Side-chain replacements in a minibinder against Cmr5

The target was the bacterial CRISPR type III-B protein Cmr5: MISQNQKRAAYALEKVKAYLYSLKSEKDKKEFKSFVAGLPAMILQNGFGLTMAFLLSKQKDSEKTKQKVAFDQIKEWVVECSEITKNYFKDTNARSNDKDFLLHINKLDQIQYRTIQQEALNLLEWIKRYAAAFVIDEGD

The starting design was a 93-residue minibinder: SSSLKKELKKLLKNDPDEFLEKLASIFISGNSDDPPDYAFFKLFFAAGNSDKYEEFKSGKMSKEEIKEVFKEAFKEYPSGFKIIFEVMLELLD

Computed backbone of the complex, before any changes:
């Protein structure tokens, strides 16, 4: 039986590796590492819903930004993968529609909201750890 | 409420500059003790414009300065900010 924390670690490993491998420059890899290291603090200071809205606001038509990548990873985890949170979204269009995801977060009760926020923070600890493990800061 | 929502939706679609003008006006009027629905823009200032955030918090930003911050964000991220503005408009009710 795999624990929920082991499932988070496996998901984060797969997604961080795939994204970093897709990046052509070390500068972009270092930017992602630095960016995800700051996400937990942003959520704690401003809340999950506002942070997710901010990440989505940084999407571009021309390329997939690091903010949109993180938005997609966190959304997929809480909406589709986590046994703790996925049922909060089962009767919604959140899986296929980013706008509906954000709108639904505003309808959650206090317990549901706190649970999703903690689940996202738990996932982000693994994303942060793997980004740090795969992106080596060579001496400057 | 319904009339304002319809006007803002039309402006976002047809006249983005005027939309941003009206949005900045809402920010100024909501910059009192109990601002209703600009929490996203507070985060946007905090996360991407930290020097401007302190000016905003202290009430030192003019409407023109707030509009310029929105205009630059919309120019760089038009599709992302359009979705977020649509979310905000749906929540006005």
């Amino acid at each position: 039986m795999i624990s929920q924390n082991q499932k988070r670690a496996a998901y984060a490993l797969e997604k961080v590796k795939a994204y970093l491998y897709s990046l052509k420059s070390e500068k972009d890899k270092k930017e992602f590492k630095s960016f995800v290291a700051g996400l937990p603090a942003m959520i704690l200071q401003n809340g999950f819903g506002l942070t997710m809205a901010f990440l989505l606001s940084k999407q571009k038509d021309s390329e997939k930004t690091k903010q949109k990548v993180a938005f997609d990873q966190i959304k997929e985890w809480v909406v589709e993968c986590s046994e703790i949170t996925k049922n909060y979204f089962k009767d919604t269009n959140a899986r296929s529609n980013d706008k509906d995801f954000l709108l639904h977060i505003n309808k959650l009760d206090q317990i549901q909201y706190r649970t999703i926020q903690q689940e996202a923070l738990n996932l982000l600890e693994w994303i942060k750890r793997y980004a740090a493990a795969f992106v080596i800061d060579e001496g400057d | 409420s319904s009339s304002l929502k319809k006007e803002l939706k039309k402006l976002l679609k047809n006249d983005p500059d005027e939309f941003l003008e009206k949005l900045a006006s809402i920010f100024i009027s909501g910059n009192s003790d109990d601002p209703p629905d600009y929490a996203f823009f507070k985060l946007f200032f905090a996360a991407g414009n930290s020097d401007k955030y302190e000016e905003f918090k202290s009430g030192k930003m003019s409407k023109e300065e707030i509009k310029e911050v929105f205009k630059e964000a919309f120019k760089e991220y038009p599709s992302g900010f359009k979705i977020i503005f649509e979310v905000m408009l749906e929540l006005l009710d």

The site comprised a helical stretch of the target from L50 to K58, the loop after it, and a second helical patch of K99, L102, L103 and N106. The binder's third helix covered target L50, A53 and F54, while its sixth met L56, S57, D61 and the second patch. All structures and outcomes here were computed from predicted interfaces, not measured.

Round 1 tried A47M+E86T. Binder A47 had rested on target F54, and E86 had grazed target K99. Relative to the starting design, predicted affinity was lowered, and the pair was dropped. M47 lay against target S57 and T86 against target K99, contacts that did not explain the loss.

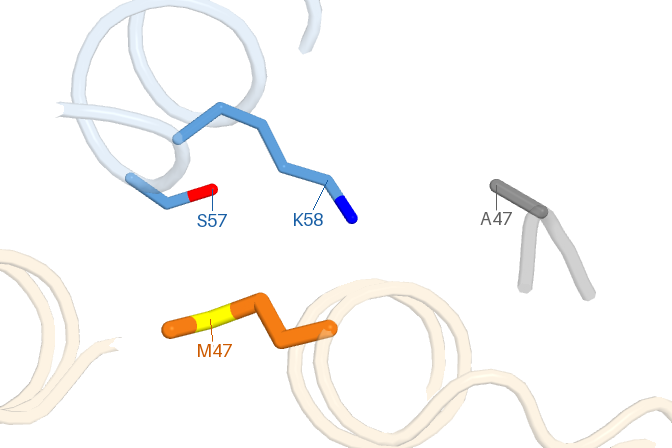
A47M near target S57 and K58, with the old binder overlaid on the new pose, the old side chain gray, the new orange and the target blue. Only one of the repeated predictions is pictured each time, with dashes for its possible hydrogen bonds; the discussion ignores those that don't recur across predictions.

Round 2 tried F40L+L43R+A47M+E90D. Binder F40 had touched target A53, L43 target L50 and F54, A47 target F54, and E90 target L103. Predicted engagement improved, and this variant became the current lead. R43 kept target L50 and hydrogen-bonded to the N46 backbone, M47 spread over target M42, N46, L50, T51 and F54, and D90 formed a salt bridge with target K99. L40 made no steady contact, but binder F44 gained target A53, F54 and S57. Flexible methionine on a largely nonpolar patch, supported by polar anchors, plausibly helped, though no replacement could be credited alone.

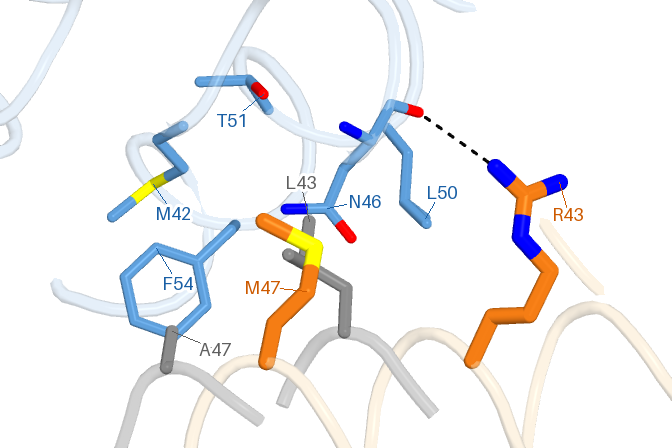
A47M and L43R with target M42, N46, L50, T51 and F54.

Round 3 tried L40F+E76L+Y77F+L91F. Binder L40 had lacked a steady partner, E76 had formed a salt bridge with target K60, Y77 had touched target K58 and K60, and L91 target L103 and N106. Compared with the current lead, the set was predicted to reduce affinity sharply. The variant could not be placed reliably, perhaps partly because leucine cannot pair with lysine's charge.

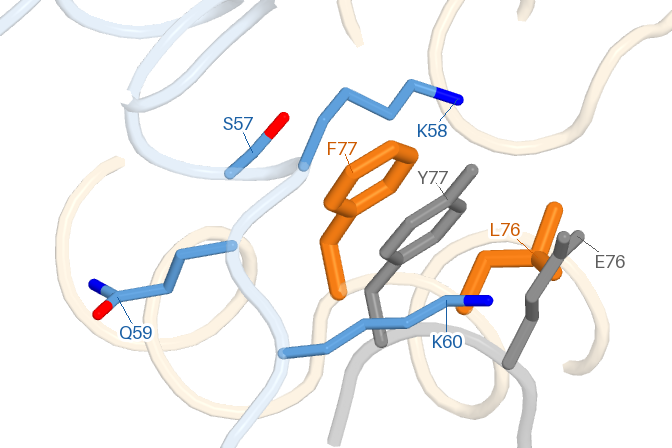
Y77F and E76L overlaid on the earlier pose, near target K58 and K60.

Round 4 tried F44Q+Y77L+F81W+V87T. Binder F44 had covered target L50, A53, F54 and S57, Y77 target K58 and K60, F81 target S57, and V87 target K99, L102 and L103. Of the two designs, the better predicted binder was by far the current lead. No dependable complex emerged. Making two nonpolar contacts polar may have contributed.

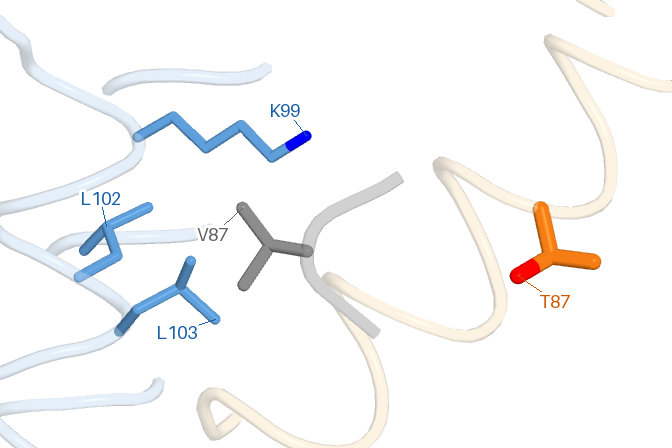
V87T overlaid on the earlier pose, near target K99, L102 and L103.

Round 5 tried E76R+E86L. These binder glutamates had formed salt bridges with target K60 and K99, respectively. The result was a large predicted affinity loss. The binding mode was uncertain, but both acids were gone, and arginine might have repelled target K60.

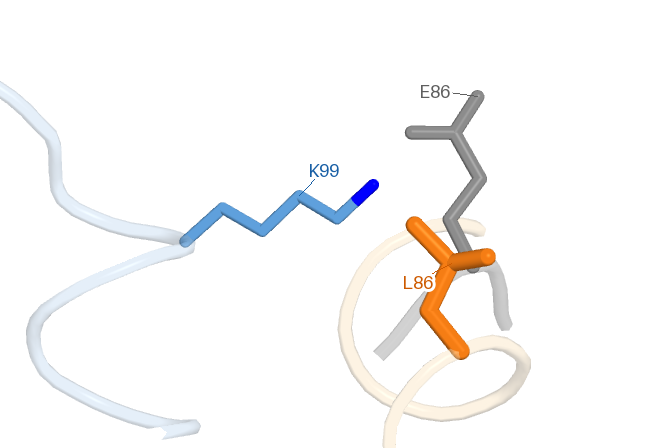
E86L overlaid on the earlier pose, near target K99.

Round 6 tried L40M+F44W+E76G+Y77E. Binder L40 had held no steady contact, F44 had covered the patch around target F54, and E76 and Y77 had shared target K60, with Y77 also reaching K58. The modelled grip was much looser than the current lead's. With no trustworthy placement, crowding by tryptophan could not be separated from changes beside the lysines.

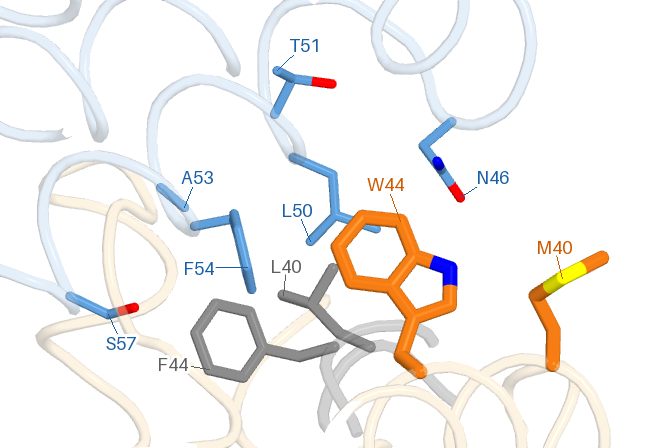
F44W and L40M overlaid on the earlier pose, near target L50, A53, F54 and S57.

Round 7 tried R43Y alone. Binder R43 had bonded to the target's N46 backbone and leaned on L50. Relative to the current lead, predicted affinity was greatly lowered. Tyrosine only brushed target L50, binder F44 lost target F54 and S57, and binder E76 lost its salt bridge. Arginine's long reach and hydrogen bond probably helped seat the wider interface.

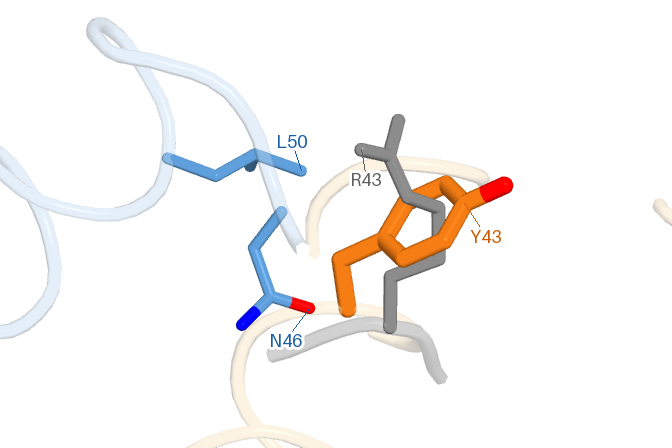
R43Y with target N46 and L50.

Round 8 tried R43S+G80Y. Binder R43 had held target N46 and L50, while G80 had skimmed target L56, S57 and Q59. Predicted engagement fell far below the current lead's, and the complex was unresolved. Serine was probably too short for arginine's bond, and tyrosine may not have fitted glycine's space.

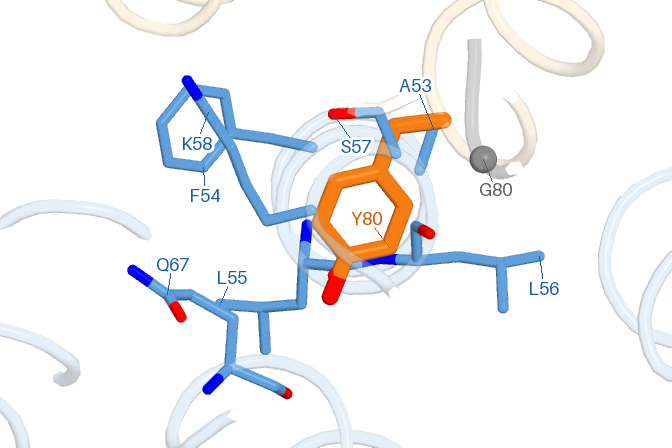
G80Y overlaid on the earlier pose, near target A53 through K58.

Round 9 tried E76N, at the residue in the binder's fifth helix that had paired with target K60. This was predicted to reduce affinity greatly against the current lead. No reliable arrangement was found. Asparagine is polar but shorter and neutral, suggesting that glutamate's charge, reach or both mattered.

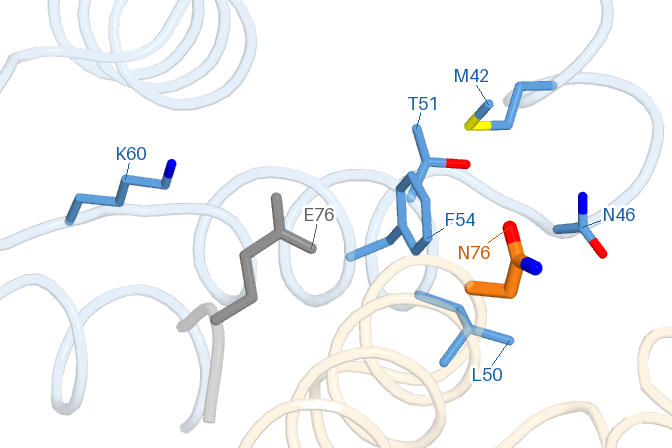
E76N overlaid on the earlier pose, with target residues including F54 and K60.

Round 10 tried R43Y+M47I+G80N+F81T. Binder R43 and M47 had covered the area around target N46 and L50, G80 had skimmed target L56, S57 and Q59, and F81 had touched target S57. Between variant and current lead, the prediction strongly favored the lead. New contacts could not be assigned, though R43Y had already been costly alone.

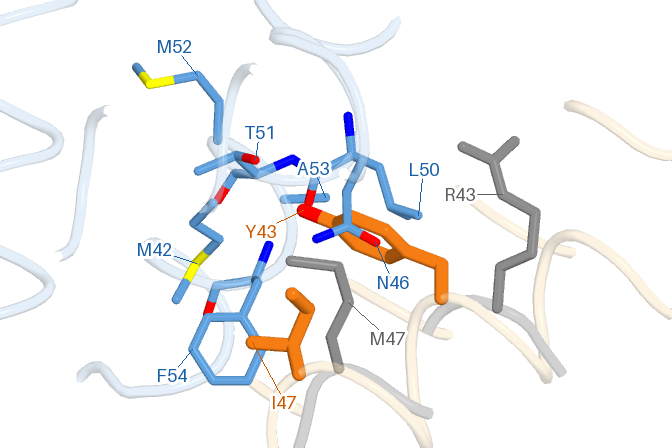
R43Y and M47I overlaid on the earlier pose, near target M42, N46, L50 and F54.

Round 11 tried F44M+M47F+Y77F+I84L. Binder F44 and M47 had shared the patch around target L50 and F54, Y77 had met target K58 and K60, and I84 target A53, L56 and S57. A large loss of predicted affinity against the current lead followed. F77 kept both lysines, but M44 merely grazed target F54, F47 retained only target M42 and F54, and L84 lost target L56. Shape seemed to matter as well as hydrophobicity.

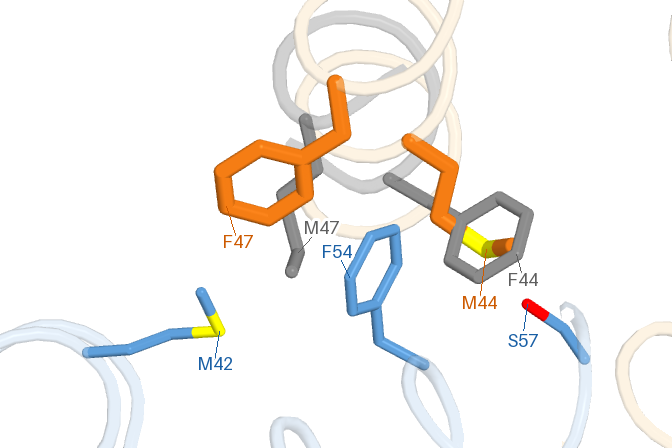
M47F and F44M near target M42, F54 and S57, with the old binder overlaid on the new pose.

Round 12 tried M47A+G48I+G80S+L91M. Binder M47 had spanned the patch from target M42 to F54, G48 had grazed target F54, G80 had skimmed the area around target S57, and L91 had met target L103 and N106. The expected grip was far looser than the current lead's. The binder's position was uncertain. Trimming methionine and enlarging two glycines were both plausible costs.

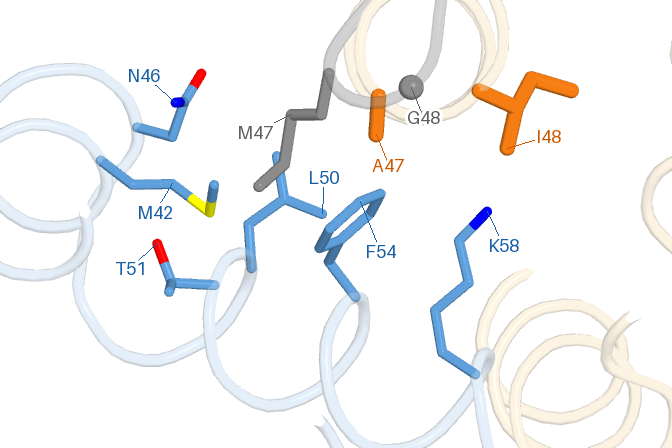
M47A and G48I overlaid on the earlier pose, near target M42, L50 and F54.

Round 13 tried L91K. Binder L91 had rested against target L103 and N106. Relative to the current lead, computed affinity dropped steeply, with no credible bound structure. A charged lysine was probably a poor neighbor for the target's leucine.

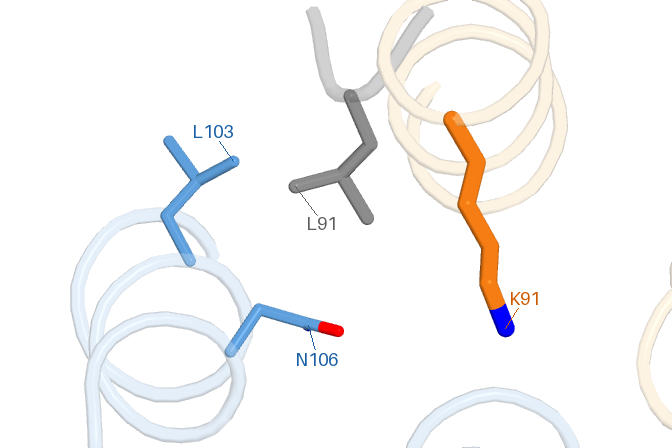
L91K overlaid on the earlier pose, near target L103 and N106.

Round 14 tried M88F in the binder's sixth helix, where methionine had only brushed target L50. Predicted engagement improved over the current lead, and the replacement was carried forward. F88 settled against target A53, whose small side chain plausibly left room for a rigid ring.

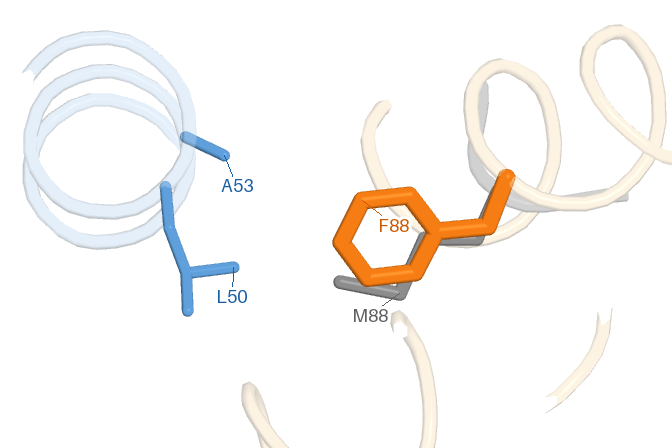
M88F with target L50 and A53.

Round 15 tried A39S+I84V. Binder A39 had no steady contact in the current lead, and I84 had touched target A53, L56 and S57. The pair was predicted to enhance affinity and was kept. S39 found no steady partner, V84 retained isoleucine's contacts, and binder I83 gained target K99. The smaller valine may have let the helix settle, but its effect was not separated from serine's.

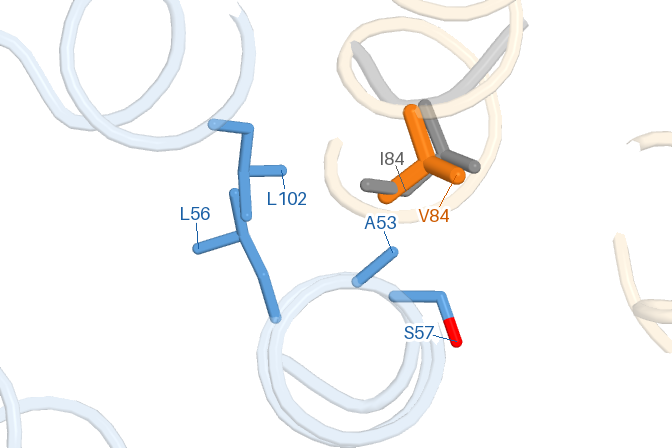
I84V with target A53, L56, S57 and L102.

Round 16 tried F81V+L91Y. Binder F81 had touched target S57, and L91 target L103 and N106. Of the two designs, the current lead was much the better predicted binder. The variant had no dependable placement, so lost packing at 81 and excess bulk at 91 remained conjectures.

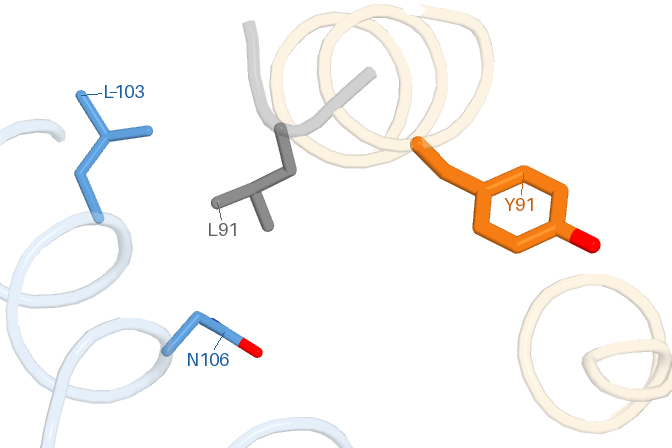
L91Y overlaid on the earlier pose, near target L103 and N106.

The best design came from round 15, carried A39S+F40L+L43R+A47M+I84V+M88F+E90D, and was predicted to bind far better than the start, with a confidently modelled interface: SSSLKKELKKLLKNDPDEFLEKLASIFISGNSDDPPDYSLFKRFFAMGNSDKYEEFKSGKMSKEEIKEVFKEAFKEYPSGFKIVFEVFLDLLD

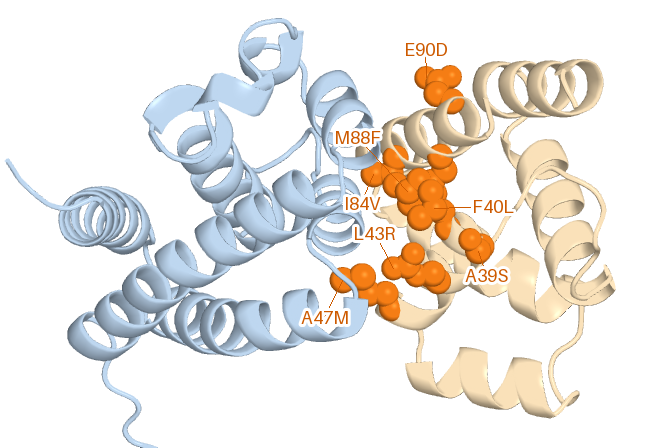
The final complex, with the target pale blue, the binder pale orange and side chains that differ from the start as orange spheres.

The predictions favored a closely fitted nonpolar center with polar anchors around it. On the binder's third helix, that meant arginine at 43 for the target's N46 backbone, with phenylalanine at 44 and flexible methionine at 47 over target L50 and F54. On the sixth, it meant aromatic F88 on target A53, F81 and compact V84 around target S57, and aliphatic V87 and L91 against target L103. Binder E76 paired with target K60, and binder E86 and D90 with target K99. Binder Y77 lay along target K58 and K60, and S79, never varied, hydrogen-bonded to target D61.

The clearest things to avoid, each tested alone, were tyrosine at binder position 43, neutral asparagine at 76 and lysine at 91. The predictions also disfavored designs that replaced binder F44, M47, Y77 or F81, or enlarged G48 or G80, although that evidence came only from combined replacements.